# Fitting a minibinder to a DNA alkylation repair enzyme

How does a small protein grip a surface that is both oily and charged? The site on this DNA alkylation repair enzyme mixes aromatic rings with lysines, arginines and acidic side chains. A partner has to cover the rings without stranding a charge away from water or crowding it against its own kind.

The target sequence: MQQIIADIRRTLRDNIDEKTLRSSQSYFKENVKPYGVRVITVSKISKESYNVIKDRRKEEIFALCEELWQSGYLEESFIAGKWADYIHDRYEPADFQVFEKWVNLYINNWASCDTLCNHAIGTFIEMYPEYISELKKWTKSDNRWVKRAAAVSLIIPARKGLFLRDIFEIADALLLDKDDMVRKGYGWMLKATSEAHQKEVFDYVMSKKDVMPRTSLRYAIEKMPAGLKAEAMKKSK

The starting binder, 81 residues long: MSLEEELERKKKRFEERFKGRFNKGSSSSSFDFSGFNLSGDLSDDDFIDRFDWLVDYLVMLELPVSEILATLQKFINLVVN

Each round made one substitution in the working design, meaning the best binder up to that point. Every structure and binding effect described here was computed, not measured.

## Round 1: P64R

With P64R applied, contact with the target was predicted to weaken. The binder's Pro64, in the loop between helices 2 and 3, had rested against the target's Arg159. Arginine formed a salt bridge with the target's Glu195 but brought its positive charge close to Arg159 and Lys223. Repulsion probably outweighed the new pairing, and losing proline's rigidity may also have mattered. Proline stayed.

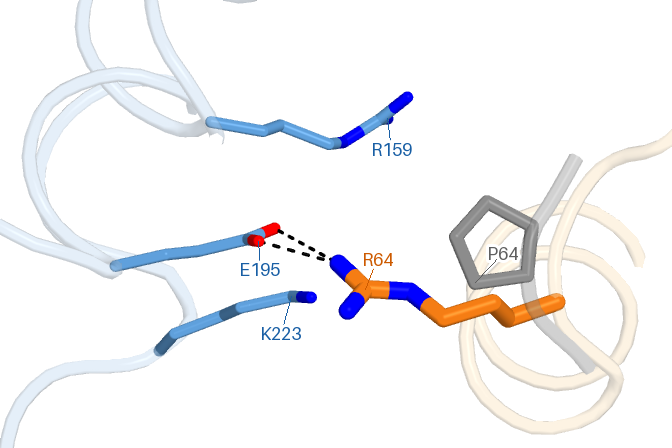
P64R near the target's Arg159, Glu195 and Lys223, with the old side chain in gray, the new one in orange and target residues in blue. Dashes in these pictures mark polar contacts in a single prediction; the description keeps to bonds found in a majority of the models.

## Round 2: A70S

Per the model, binding after A70S moved neither up nor down. Ala70, on the binder's helix 3, only grazed the target's Glu222, whereas serine donated a hydrogen bond to it. Such a bond may do little more than replace one with water. The substitution was not kept.

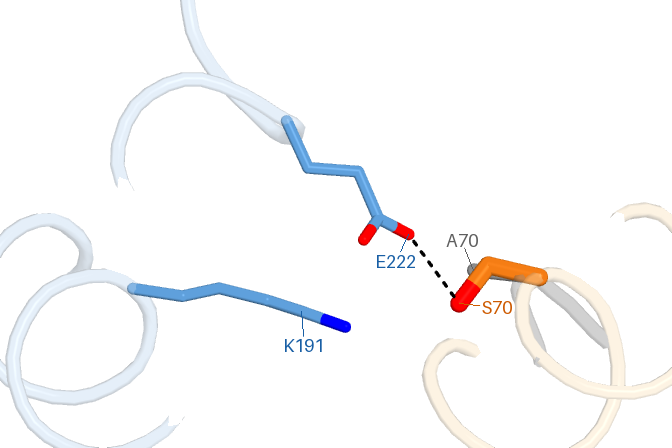
A70S with the target's Lys191 and Glu222.

## Round 3: W53I

W53I made the design a far poorer binder in the prediction. Trp53, on the binder's helix 2, had spread across the target's Ser23, Ser24, Tyr27, Phe28, Val39, Phe78 and Trp110. With isoleucine, the binder could not be placed reliably at all. Isoleucine is hydrophobic too, but its short, branched shape presumably could not stand in for a flat ring among these aromatics. Tryptophan remained.

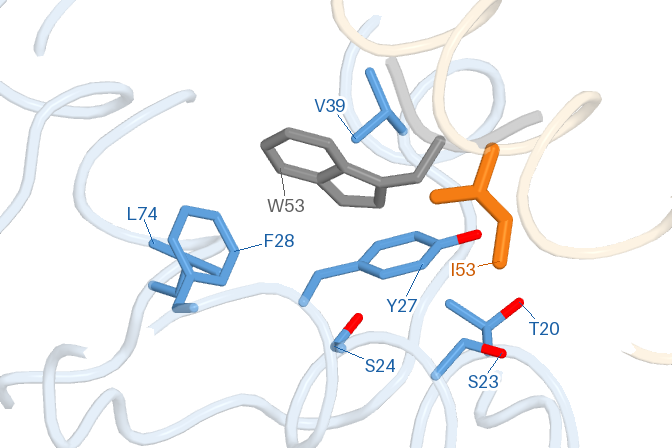
W53I with the target's Ser23, Ser24, Tyr27, Phe28 and Val39 among the residues drawn.

## Round 4: F51I

With F51I, the modelled association seemed to hold. Phe51, on the binder's helix 2, had only brushed the target's Tyr27, and isoleucine made no consistent contact. The pose shifted: the binder's Ser29 met the target's Lys223, and its Ser30 hydrogen-bonded to Lys191 and Glu222, while its Arg50 lost a backbone bond to Tyr27. These changes brought no net benefit, and the working design stood.

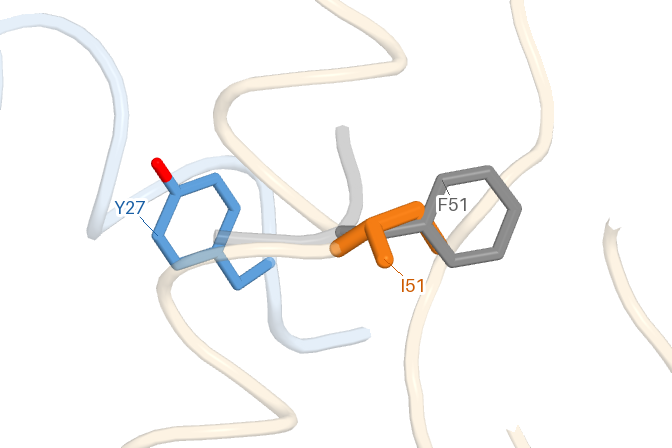
F51I beside the target's Tyr27.

## Round 5: K74P

The binder carrying K74P underperformed the working design in predicted binding. Lys74, on the binder's helix 3, had formed a salt bridge with the target's Glu222, despite lying near Lys191. Proline offered no lasting contact, and the binder's Glu67 and Phe75 stopped leaning on the target's Trp188 and Tyr27, respectively. Proline lacks the backbone NH that a helix needs, so distortion may have added to the loss of the charge pair. Lysine was retained.

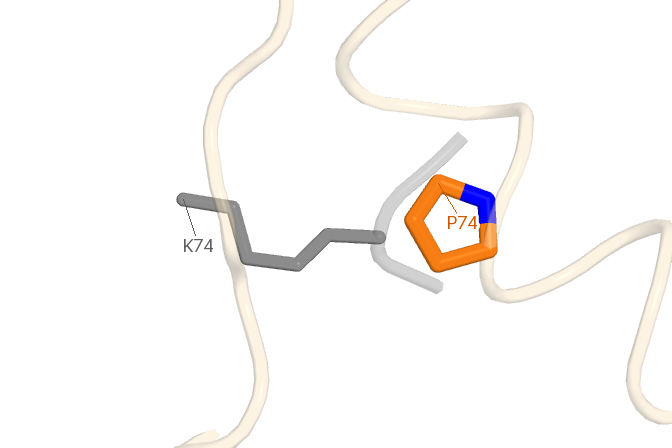
K74P, with the old binder laid onto the new pose and no target residue near enough to draw.

## Round 6: Y57E

In terms of predicted binding, Y57E was a large step backward. Tyr57, on the binder's helix 2, had nestled against the target's Phe78, Trp110 and Ala111, with hydrogen bonds to Thr115 and the Ala111 backbone. Glutamate left no trustworthy model of the complex. It removed the ring and offered a charge to a largely nonpolar pocket, either of which could have been costly. It was discarded.

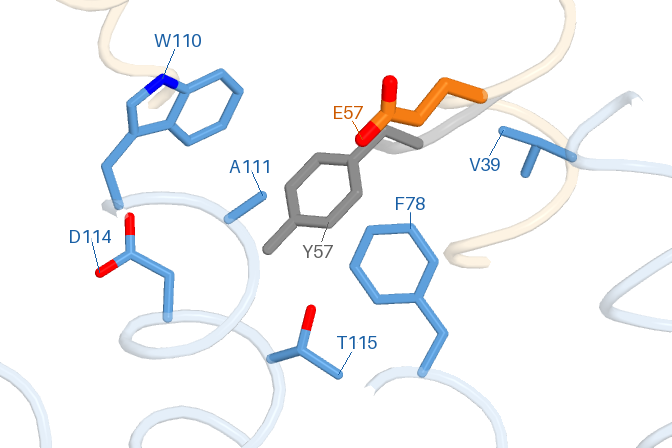
Y57E with the target's Val39, Phe78, Trp110, Ala111, Asp114 and Thr115.

## Round 7: W53F

When W53F was applied, contact with the target was expected to strengthen. Phenylalanine stayed against the target's Tyr27, Val39 and Trp110, giving up tryptophan's contacts with Ser23, Ser24, Phe28 and Phe78. The pose shifted, and the binder's Ser28, Ser29 and Ser30 gained hydrogen bonds to the target's Lys223, Glu195 and Lys191, respectively. The binder's Arg17 and Arg21 also moved away from the like charges of the target's Lys19 and Arg38.

Together with the isoleucine result, this suggested that position 53 needed an aromatic ring, and that a smaller one let the binder settle better. A similar shift in round 4 had brought no gain, however, so the loop bonds alone were an unlikely explanation. W53F entered the working design.

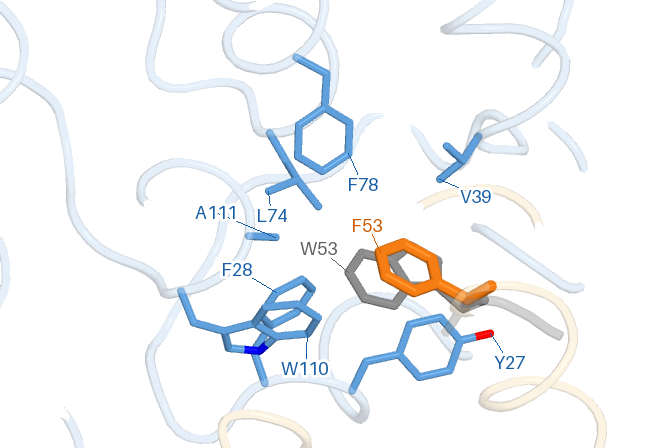
W53F among the target's Tyr27, Phe28, Val39, Leu74, Phe78, Trp110 and Ala111.

## Round 8: D56E

After D56E, computed binding stayed about level. Asp56, on the binder's helix 2, lay against the target's Val39 and Ile40. The longer glutamate kept those contacts, hydrogen-bonded to the backbone of both residues and reached Arg38 for a salt bridge. The cost of ordering a more flexible side chain may have offset these additions. Aspartate stayed.

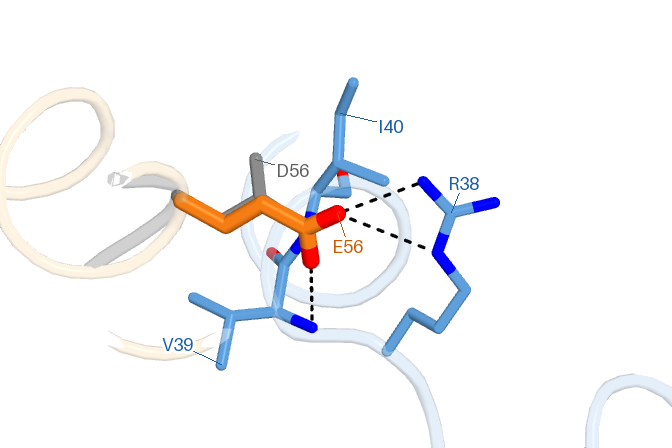
D56E with the target's Arg38, Val39 and Ile40.

## Round 9: V80T

V80T yielded an equivalent binder, according to the model. Neither valine nor the similarly shaped threonine engaged the target from this spot near the end of the binder's helix 3, so the new hydroxyl had no partner across the interface. It was not carried forward.

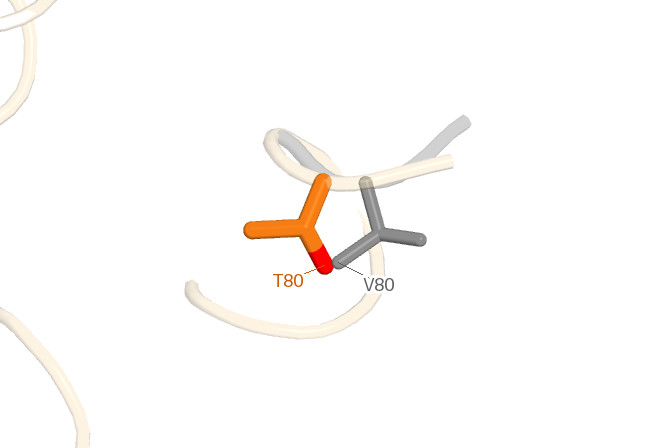
V80T, with no target residue close enough to be shown.

## Round 10: Y57A

With Y57A, the predicted association deteriorated sharply. The binder's Tyr57 had still been seated against the target's Phe78, Trp110 and Ala111, bonding to Thr115 and to the backbone of Ala111 and Thr115. Alanine, like glutamate, left the binding pose unresolved. Since alanine is uncharged, the likely common cause was loss of the tyrosine itself, though neither variant separated the ring's role from the hydroxyl's. Tyrosine stayed.

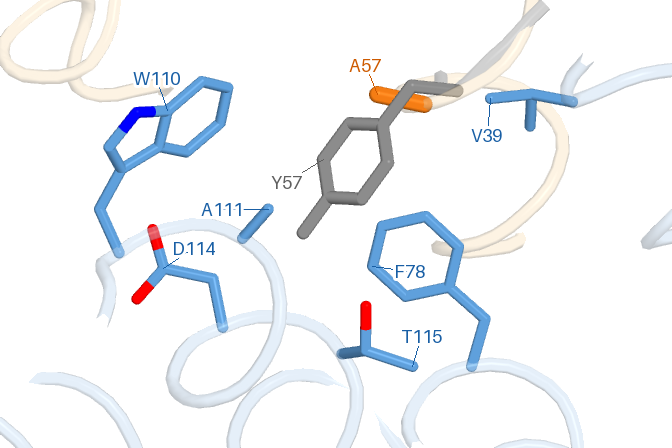
Y57A laid onto the earlier design's pose, with the target's Val39, Phe78, Trp110, Ala111, Asp114 and Thr115.

## Round 11: L61N

The L61N variant matched the working design in modelled binding. Leu61, at the end of the binder's helix 2, touched the target's Thr115 and His119, with a backbone hydrogen bond to the latter. Asparagine hydrogen-bonded to both and remained against His119. These fairly polar neighbours apparently accepted either a greasy side chain or an amide. Leucine was kept.

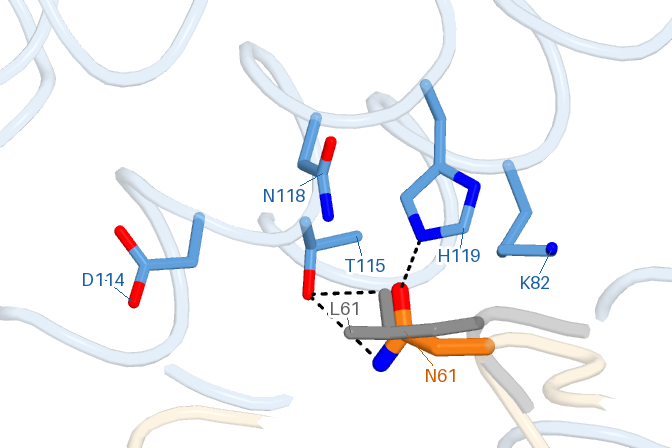
L61N with the target's Lys82, Asp114, Thr115, Asn118 and His119.

## Round 12: D49A

For predicted binding, D49A was neither a gain nor a loss. Asp49, on the binder's helix 2, had formed a salt bridge with the target's Lys19 and touched Tyr27. Alanine preserved only the Tyr27 contact. The bridge therefore seemed dispensable, as ion pairs open to water often are. The working design was unchanged.

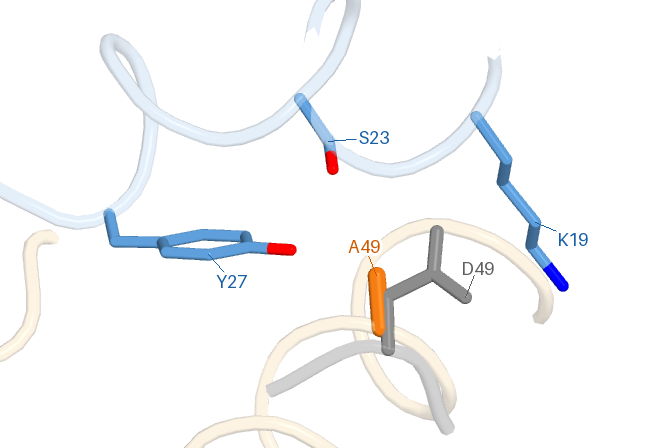
D49A with the target's Lys19, Ser23 and Tyr27.

## Round 13: S27F

With S27F in place, the grip on the target was expected to persist unchanged. Ser27, in the binder's long loop, had hydrogen-bonded to the target's Glu195. Phenylalanine lay against Arg159 instead, while the binder's Ser29 added a backbone bond to Glu195. The exchange appeared to be even, and serine remained.

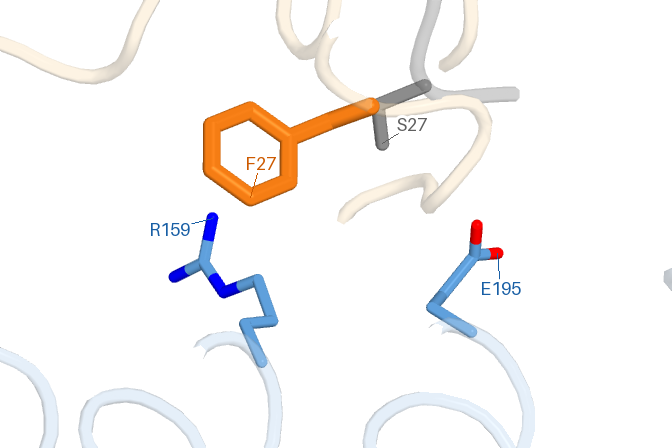
S27F with the target's Arg159 and Glu195.

## Round 14: L63I

The model showed no clear movement in binding after L63I. In the current pose, the binder's loop residue Leu63 had no regular partner on the target, and isoleucine only skimmed His119. Moving a methyl branch at the fringe of the interface probably changed too little to matter, and it was not adopted.

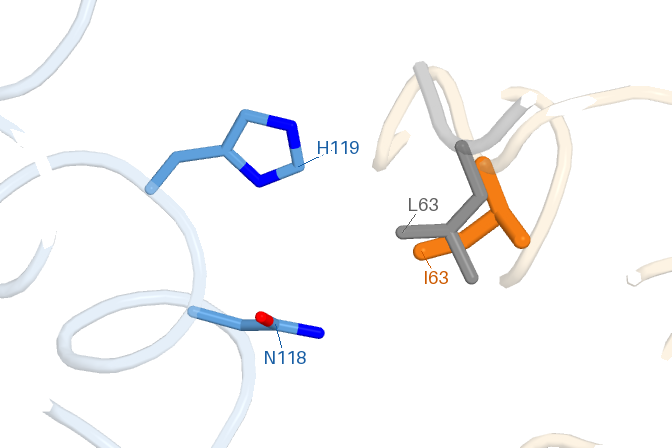
L63I near the target's Asn118 and His119.

## Round 15: S34Y

S34Y left the design a comparable binder in the prediction. The binder's loop residue Ser34 had touched the target's Lys184 and hydrogen-bonded to Tyr219 and, through its backbone, to Lys29. Tyrosine traded these for contact with Trp110 and Trp188. The binder's Glu67 gained a hydrogen bond to Trp188, but its Ser28, Ser29 and Ser30 lost bonds to the target's Lys223, Glu195 and Lys191. New aromatic packing may simply have balanced the lost polar contacts. Serine stayed.

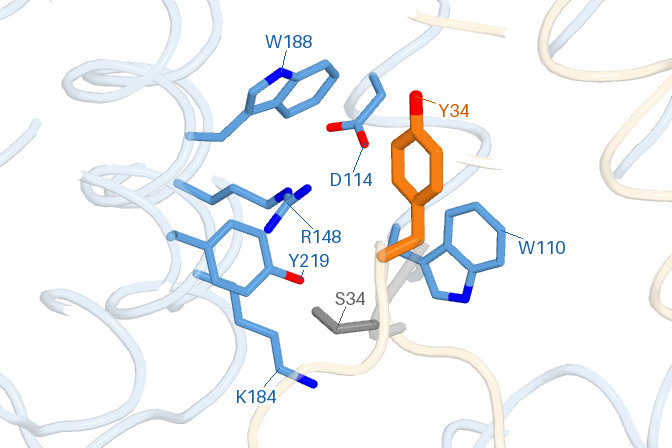
S34Y with the target's Trp110, Asp114, Arg148, Lys184, Trp188 and Tyr219.

## Round 16: F36L

With F36L, the computed association seemed to improve. Phe36, in the binder's long loop, sat against the target's Tyr27 and Trp110, and leucine kept both partners. The new contact came from the binder's Phe53, which now reached the target's Phe28. Positions 36 and 53 shared the same aromatic patch, so a smaller side chain at one plausibly gave the other room to seat itself. F36L joined the working design.

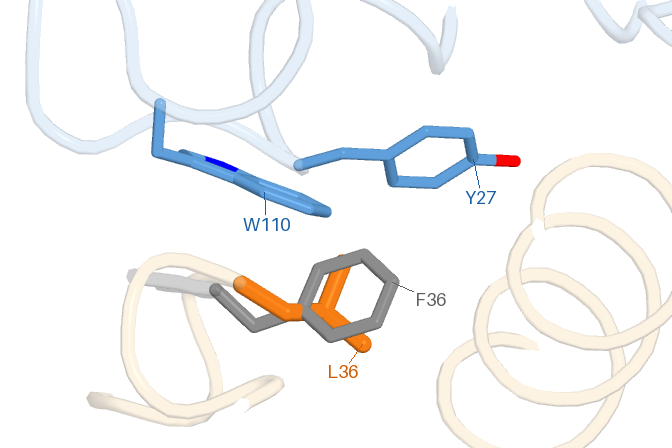
F36L with the target's Tyr27 and Trp110.

## Round 17: D56E

Tried again in this new setting, D56E performed on a par with the working design in predicted binding. The binder's Asp56 now already formed a salt bridge with the target's Arg38, besides touching Val39 and Ile40. Glutamate kept all this, lay against Arg38 and again bonded to the Val39 and Ile40 backbone. Either acid seemed adequate, and aspartate remained.

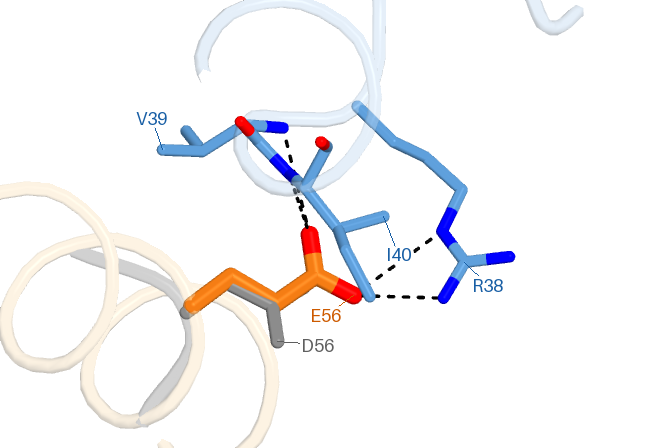
D56E in the later design, with the target's Arg38, Val39 and Ile40.

## What this target wants

The best design carried W53F and F36L. It was predicted to bind far better than the starting binder, with a confidently modelled interface.

Its sequence: MSLEEELERKKKRFEERFKGRFNKGSSSSSFDFSGLNLSGDLSDDDFIDRFDFLVDYLVMLELPVSEILATLQKFINLVVN

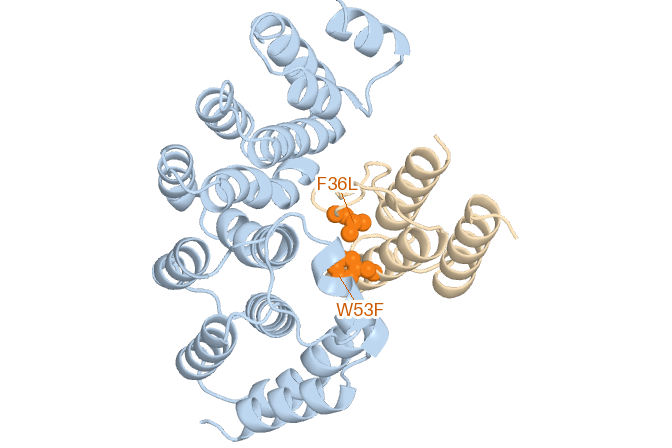
The final complex, with the target in pale blue, the binder in pale orange and the side chains that differ from the start as orange spheres.

The predictions favor a closely fitted hydrophobic core. Binder position 57 called for tyrosine, with its ring against the target's Phe78 and Trp110 and hydrogen bonds to Ala111 and Thr115. Position 53 preferred a compact aromatic against the target's Tyr27, Phe28, Val39 and Trp110: phenylalanine ranked above tryptophan, and isoleucine far below. Next to it, position 36 did better with leucine than with phenylalanine.

Around that core, the models favor keeping the binder's Pro64 and its Lys74, which paired with the target's Glu222. Position 56 took either acid opposite the target's Arg38, and position 61 took leucine or asparagine. The binder's long loop, including Phe31 and Asp32 against the target's Trp188, extended the interface, although those two residues were never varied.

The changes to avoid, by these predictions, are stripping the ring from position 53 or 57, placing a positive charge beside the target's Arg159 and Lys223, and putting proline into helix 3 at position 74. Extra hydrogen bonds at the rim made little computed difference, and both gains came from slightly smaller hydrophobic side chains facing the target's Tyr27 and Trp110.